A proline on a loop of the target, a GIY-YIG domain-containing protein, lies where the framework and CDR3 of a 121-residue nanobody meet its surface. All structures and binding changes described here are computed, and none is measured.

Target sequence: MEEKKETIQKNYTYILKCSDGTLYTGWTNDLTKRLKAHNDGRGARYTKTRRPVALAYYESFCSKEEAMRREYEIKHLTRKEKEKLIQNQKENPA

Starting binder: QVQLQESGGGLVQPGGSLRLSCAASGGSLGNYQTSWVRQAPGEGREWVSSIIELIDLDFYADSVKGRFTIARDNVKNTLYLLMDSLKSDDTAVYYCAKFGDSYEGGGKAHWGQGTQVTVSS

This is the structural model for those sequences.
Amino acid sequence: MEEKKETIQKNYTYILKCSDGTLYTGWTNDLTKRLKAHNDGRGARYTKTRRPVALAYYESFCSKEEAMRREYEIKHLTRKEKEKLIQNQKENPA
Amino acid sequence: QVQLQESGGGLVQPGGSLRLSCAASGGSLGNYQTSWVRQAPGEGREWVSSIIELIDLDFYADSVKGRFTIARDNVKNTLYLLMDSLKSDDTAVYYCAKFGDSYEGGGKAHWGQGTQVTVSS
């Protein structure tokens, strides 16, 4: 079985936990660079004053459009729904 | 409730080295992101470095990259910051931070009391 997907650019939807306990949702094509930017204070106005921030949840996608759509969906979830996503990934890392 | 205690700070000359420790008690560091943050007198907090074990990532602020190394020993329940080639600009109180899950402390970061690092000739 050939594995061609190893060369596909990955896109991510993520949830950050801020130092004040609030959550921030975003998307990126480079998770490492984006996490560094948030913690450097270059990521977003919301997270700049709430550093350090921690990666609480992520999903990967083959397309930018899928990641952006998922970001929109997650942003509109309640706090409890977001916390369920976070807890489920914590219990079932993969 | 997790308690964090930093140690290992002190007075060093420029170019010197220190190892900071952050011992956790009353709970585990777990699989959560752990971080070092510093604050110089009269300035805001500056992020220094983080470990995220979930995705096997160590990353650093540009100001310390190549000089500092973050490490974690889950058996000793301790976070470390190995600091080499210290400069006067590294003078600050250094804090460790750990994030709990949503059911502990409302998801807020847990902070230690800090350890002073002073770099002067």

Numbering is sequential along each chain, with no antibody scheme. The proline, target Pro52, leads into a strand running from Ala54 to Tyr58, with the Lys17 to Gly21 segment and several helices nearby. Each round alters the working design, the best binder so far.

## Round 1: positions 54, 57 and 102

Binder Leu54 changes to Ser, Leu57 to Ile and Ser102 to Tyr. The leucines contact target Tyr58 and Thr32, respectively, while the serine grazes Lys17, Arg79 and Glu83. The resulting binder is predicted to be about as tight as the working design, which stays unchanged.

Tyr102 rests against target Arg79 and Glu83, but Ser54 holds no lasting contact and Ile57 only skims the surface. Gains and losses may cancel.

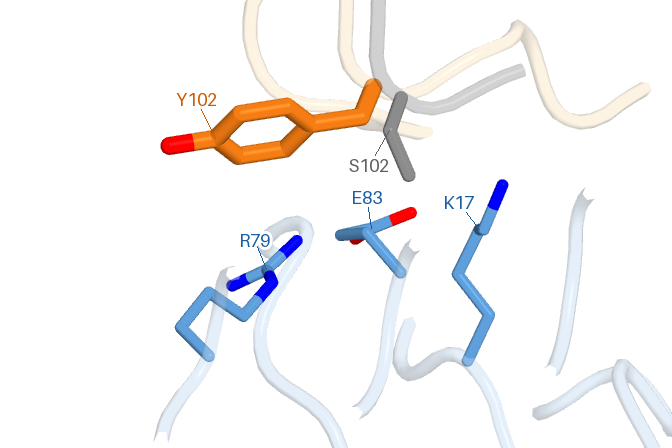
Binder Ser102 to Tyr, with the old side chain gray, the new one orange, and target Lys17, Arg79 and Glu83 blue. Here and below, any dashes link polar atoms that lie close in one sampled model; the text counts only contacts that most of the models share.

## Round 2: position 32

Binder Tyr32, a CDR1 residue in faint contact with target Lys90, changes to Leu. The predicted effect is unfavorable, and the change is dropped. Leu32 lies against target Ala56 instead, and the contacts do not explain the decline.

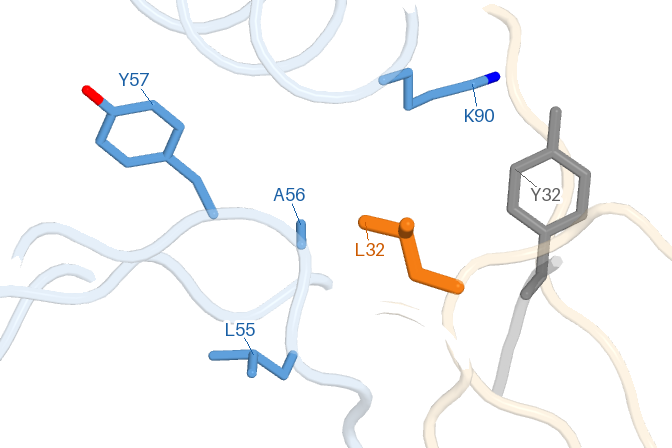
Binder Tyr32 to Leu, with target Leu55, Ala56, Tyr57 and Lys90.

## Round 3: position 108

Binder Lys108, in CDR3 against target Asp20, changes to His. Modelled binding is impaired, so Lys stays.

His108 keeps that contact and hydrogen-bonds to the Asp20 backbone, while binder Phe99 loses target Ser19. A mostly neutral histidine probably suits the acidic neighbor less well than a positive side chain.

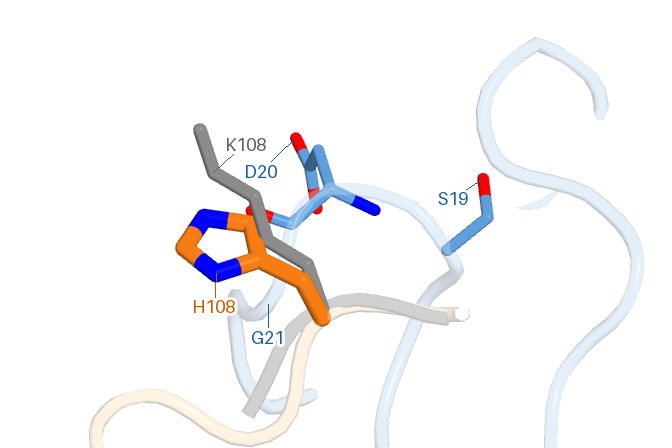
Binder Lys108 to His, with target Ser19, Asp20 and Gly21.

## Round 4: position 102

Binder Ser102, in CDR3 and just within reach of target Lys17, Arg79 and Glu83, changes to Ile. The result is a tighter predicted binder, which becomes the working design.

Ile102 sits against target Lys17, Glu83 and Ile86, and binder Tyr103 gains contact with target Glu83 and Gln87. The branched hydrocarbon likely fits a patch formed by Ile86 and the nonpolar stems of the charged residues.

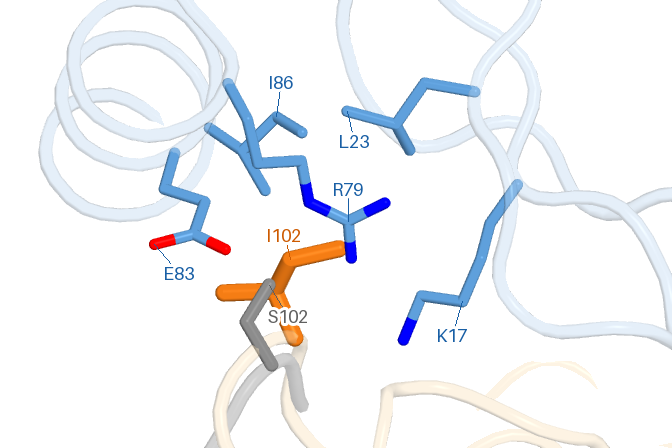
Binder Ser102 to Ile, with target Lys17, Leu23, Arg79, Glu83 and Ile86.

## Round 5: position 109

Binder Ala109 changes to Phe. This CDR3 alanine touches target Ser19, and their backbones share a hydrogen bond. The computed effect is strongly unfavorable, and Ala stays.

The variant cannot be placed reliably on the target. The ring may be too large where the backbones approach so closely.

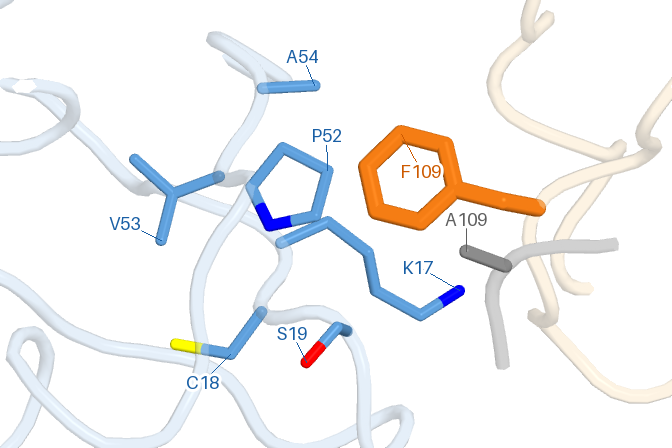
Binder Ala109 to Phe, with target Lys17 through Ser19 and Pro52 through Ala54.

## Round 6: positions 105, 108 and 109

In binder CDR3, Gly105 changes to Ala, Lys108 to Arg and Ala109 to Pro. The glycine has no stable partner, the lysine contacts target Asp20, and the alanine hydrogen-bonds to target Ser19. Predicted binding is improved, and all three changes carry forward.

Arg108 and Pro109 keep the same neighbors, and Ala105 remains free. The backbone bond to Ser19 disappears, as does a salt bridge from binder Asp101 to target Lys90, which now engages binder Tyr32 and the Asn31 backbone. Proline may stiffen the loop, but no single change can be credited.

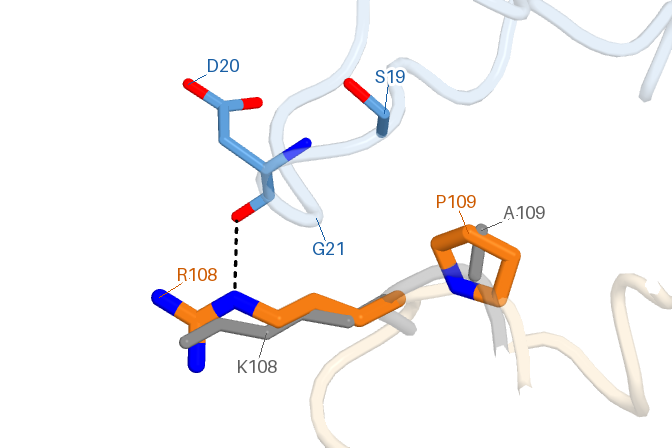
Binder Lys108 to Arg and Ala109 to Pro, with target Ser19, Asp20 and Gly21.

## Round 7: positions 57, 103 and 108

Binder Leu57 changes to Tyr, Tyr103 to Phe and Arg108 to Tyr. On the target, the leucine brushes Thr32, the original tyrosine contacts Glu83 and Gln87, and the arginine meets Asp20. This binder is predicted to be far looser than the working design and is set aside.

Tyr57 rests on target Thr32 and Tyr108 hydrogen-bonds to the Asp20 backbone, but Phe103 loses target Gln87 and CDR1 releases Lys90. Removing the positive charge beside Asp20 may contribute, as in round 3.

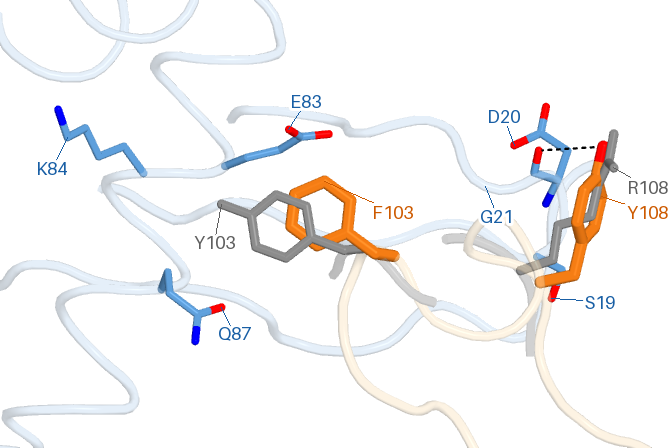
Binder Tyr103 to Phe and Arg108 to Tyr, with target Asp20, Glu83 and Gln87.

## Round 8: positions 55, 107 and 109

Binder Ile55 changes to Trp, Gly107 to Tyr and Pro109 to His. On the target, the isoleucine contacts Leu55 and Tyr58, the glycine skims Cys18, Gly21 and Arg79, and the proline touches Ser19. The prediction is strongly unfavorable, and none is kept.

No dependable complex emerges. Crowding is plausible because every residue grows, but their effects cannot be separated.

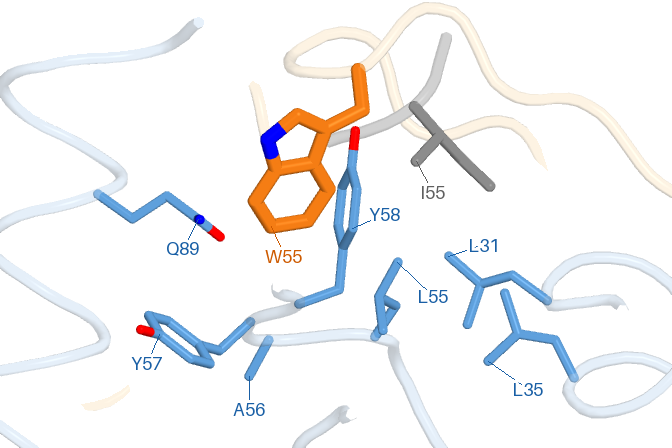
Binder Ile55 to Trp, with target Leu31, Leu35, Leu55 and Tyr58.

## Round 9: position 57

Binder Leu57, in CDR2 and only lightly touching target Thr32, changes to Glu. Computed binding is improved, and Glu57 joins the working design.

The glutamate hydrogen-bonds to Thr32. A polar partner probably suits this threonine better than a leucine making little contact.

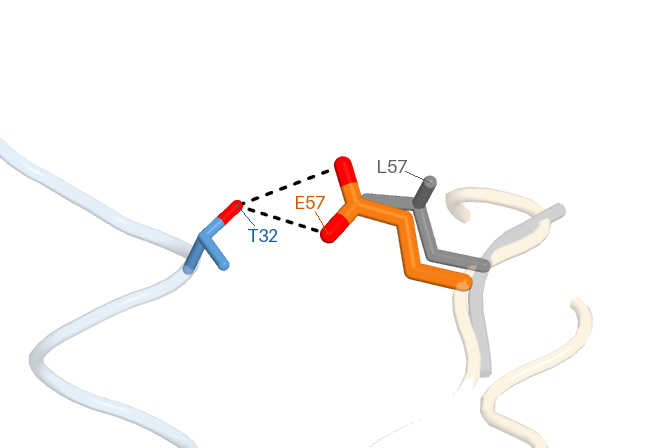
Binder Leu57 to Glu, with target Thr32.

## Round 10: position 107

Binder Gly107, in CDR3 and grazing target Lys17, Cys18, Gly21 and Arg79, changes to Leu. The resulting binder is expected to be looser, so Gly remains.

Leu107 settles against target Lys17, Gly21 and Leu23. Meanwhile binder Ile102 trades target Lys17 for Gln87, and binder Tyr103 loses target Glu83. The added bulk appears to displace useful neighbors.

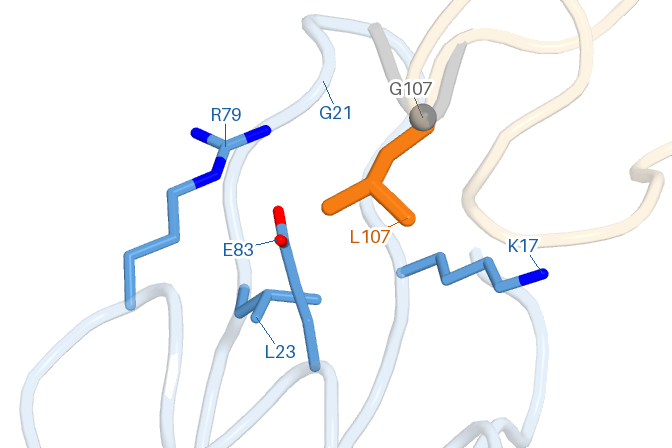
Binder Gly107 to Leu, with target Lys17, Gly21, Leu23, Arg79 and Glu83.

## Round 11: position 109

Binder Pro109, resting on target Ser19, changes to Asp. The modelled effect is strongly unfavorable, and Pro is retained.

Target Lys17 forms a salt bridge with Asp109 and a hydrogen bond with the binder's Gly107 backbone. However, binder Phe99 loses target Lys17 and Cys18, and binder Asn31 loses its bond to target Lys90. The new charge pair may come at the cost of loop shape and existing packing.

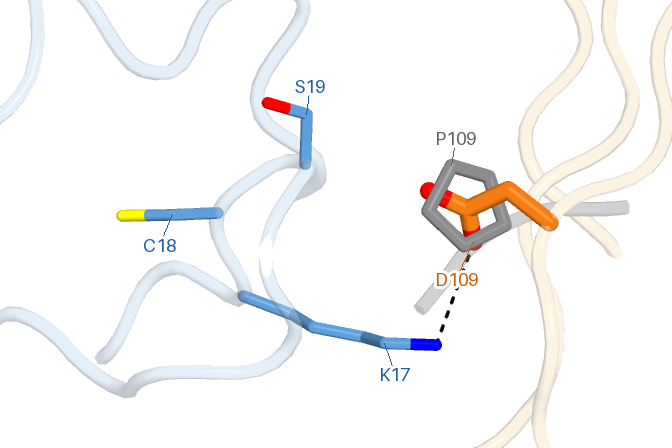
Binder Pro109 to Asp, with target Lys17, Cys18 and Ser19.

## Round 12: position 99

Binder Phe99, whose ring in CDR3 spans target Lys17 through Ser19 and Pro52 through Ala54, changes to Tyr. Predicted binding is roughly preserved, and the working design keeps Phe.

Tyr99 still lies against target Lys17, Cys18 and Ala54, and hydrogen-bonds to the backbones of Cys18, Ser19 and Pro52. These bonds may only repay the reduced packing and the cost of taking a hydroxyl out of water.

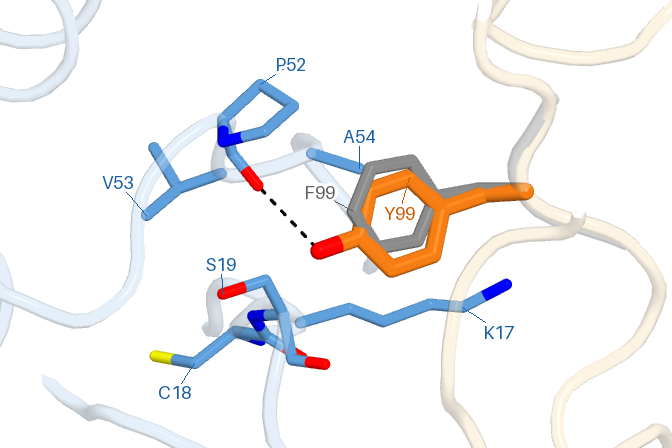
Binder Phe99 to Tyr, with target Lys17 through Ser19 and Pro52 through Ala54.

## Round 13: position 102

Binder Ile102, seated against target Lys17, Glu83 and Ile86, changes to Tyr. This gives a looser predicted binder, and Ile stays.

Tyr102 contacts target Glu83 and Gln87, the very residues that binder Tyr103 now loses. The ring seems to take its neighbor's place while vacating the patch by target Ile86.

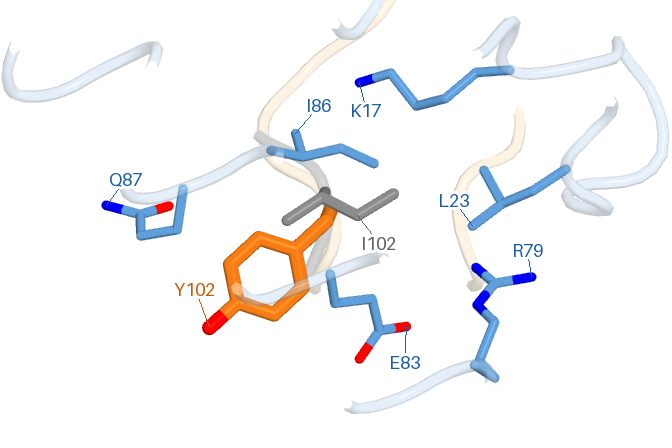
Binder Ile102 to Tyr, with target Lys17, Glu83, Ile86 and Gln87.

## Round 14: positions 32, 54 and 109

Binder Tyr32 changes to Thr, Leu54 to Asp and Pro109 to Gly. On the target, the tyrosine contacts Lys90, the leucine Leu55, Tyr57 and Tyr58, and the proline Ser19. The computed effect is strongly unfavorable, and the set is discarded.

The bound arrangement is uncertain. A charge against the hydrophobic strand, a lost ring or a more flexible CDR3 could each contribute.

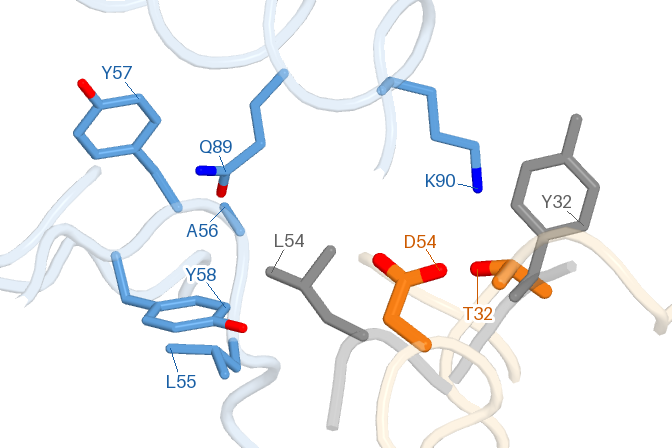
Binder Leu54 to Asp and Tyr32 to Thr, laid onto the earlier design's pose, with target Leu55, Tyr57, Tyr58 and Lys90.

## Round 15: positions 50, 55 and 99

Binder Ser50 changes to Lys, Ile55 to Phe and Phe99 to Asp. On the target, the serine brushes Asn39, the isoleucine contacts Leu55 and Tyr58, and the original phenylalanine bridges the Lys17 and Pro52 segments. Modelled binding is severely impaired, and the working design stands.

There is no trustworthy placement to inspect. Replacing the central ring with a charge is a plausible cause, though it is not tested alone.

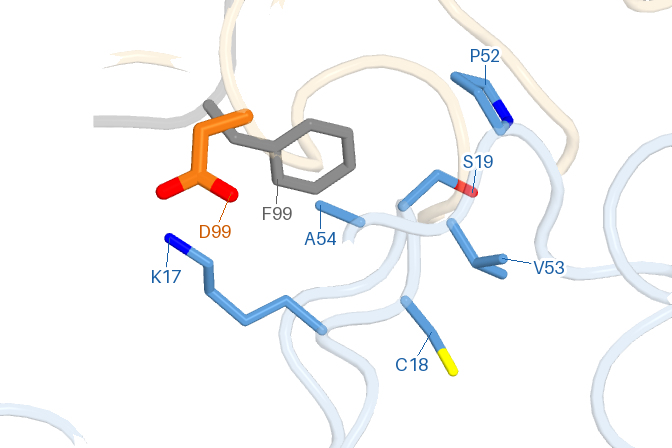
Binder Phe99 to Asp, laid onto the earlier design's pose, with target Lys17 through Ser19 and Pro52 through Ala54.

## Round 16: position 103

Binder Tyr103, in CDR3 against target Glu83 and Gln87, changes to His. The variant is predicted to bind about as tightly as the working design and is not adopted.

His103 retains only Glu83, suggesting that the Gln87 contact adds little.

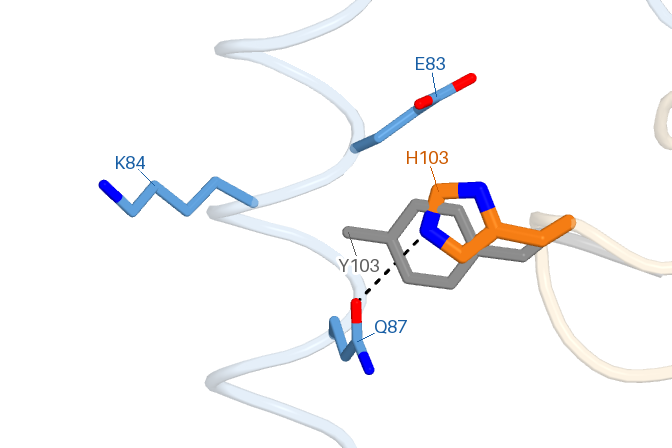
Binder Tyr103 to His, with target Glu83, Lys84 and Gln87.

## Final design and target preferences

The best design carries Leu57 to Glu, Ser102 to Ile, Gly105 to Ala, Lys108 to Arg and Ala109 to Pro. It is predicted to bind far better than the start, with a confidently modelled interface.

Final binder: QVQLQESGGGLVQPGGSLRLSCAASGGSLGNYQTSWVRQAPGEGREWVSSIIELIDEDFYADSVKGRFTIARDNVKNTLYLLMDSLKSDDTAVYYCAKFGDIYEAGGRPHWGQGTQVTVSS

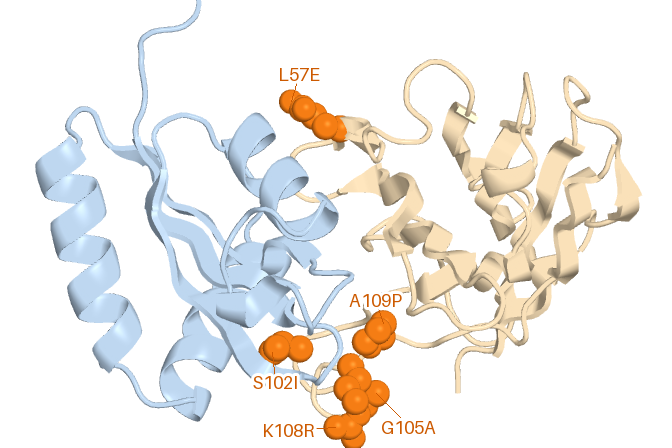
The final complex, with the target pale blue, the binder pale orange and side chains that differ from the start as orange spheres.

The predictions favor an aromatic ring at binder position 99, beside target Pro52, which framework Val37 and Trp111 also cover. Binder Gln33 hydrogen-bonds to the adjoining target backbone, and hydrophobic Ile52, Leu54 and Ile55 line the strand. Binder Trp47, Phe59 and Asp62 meet the helix around target Lys36. Of these positions, only 99 is tested alone.

Around that core, the favored binder residues are Ile102 against target Ile86, Glu57 as a hydrogen-bond partner for target Thr32, and a positive side chain at 108 beside target Asp20. Position 109 does well with compact Ala or Pro, 32 prefers Tyr to Leu, and 103 accepts Tyr or His. The predictions argue against bulk at 107, Phe or Asp at 109, and new contacts that displace existing packing.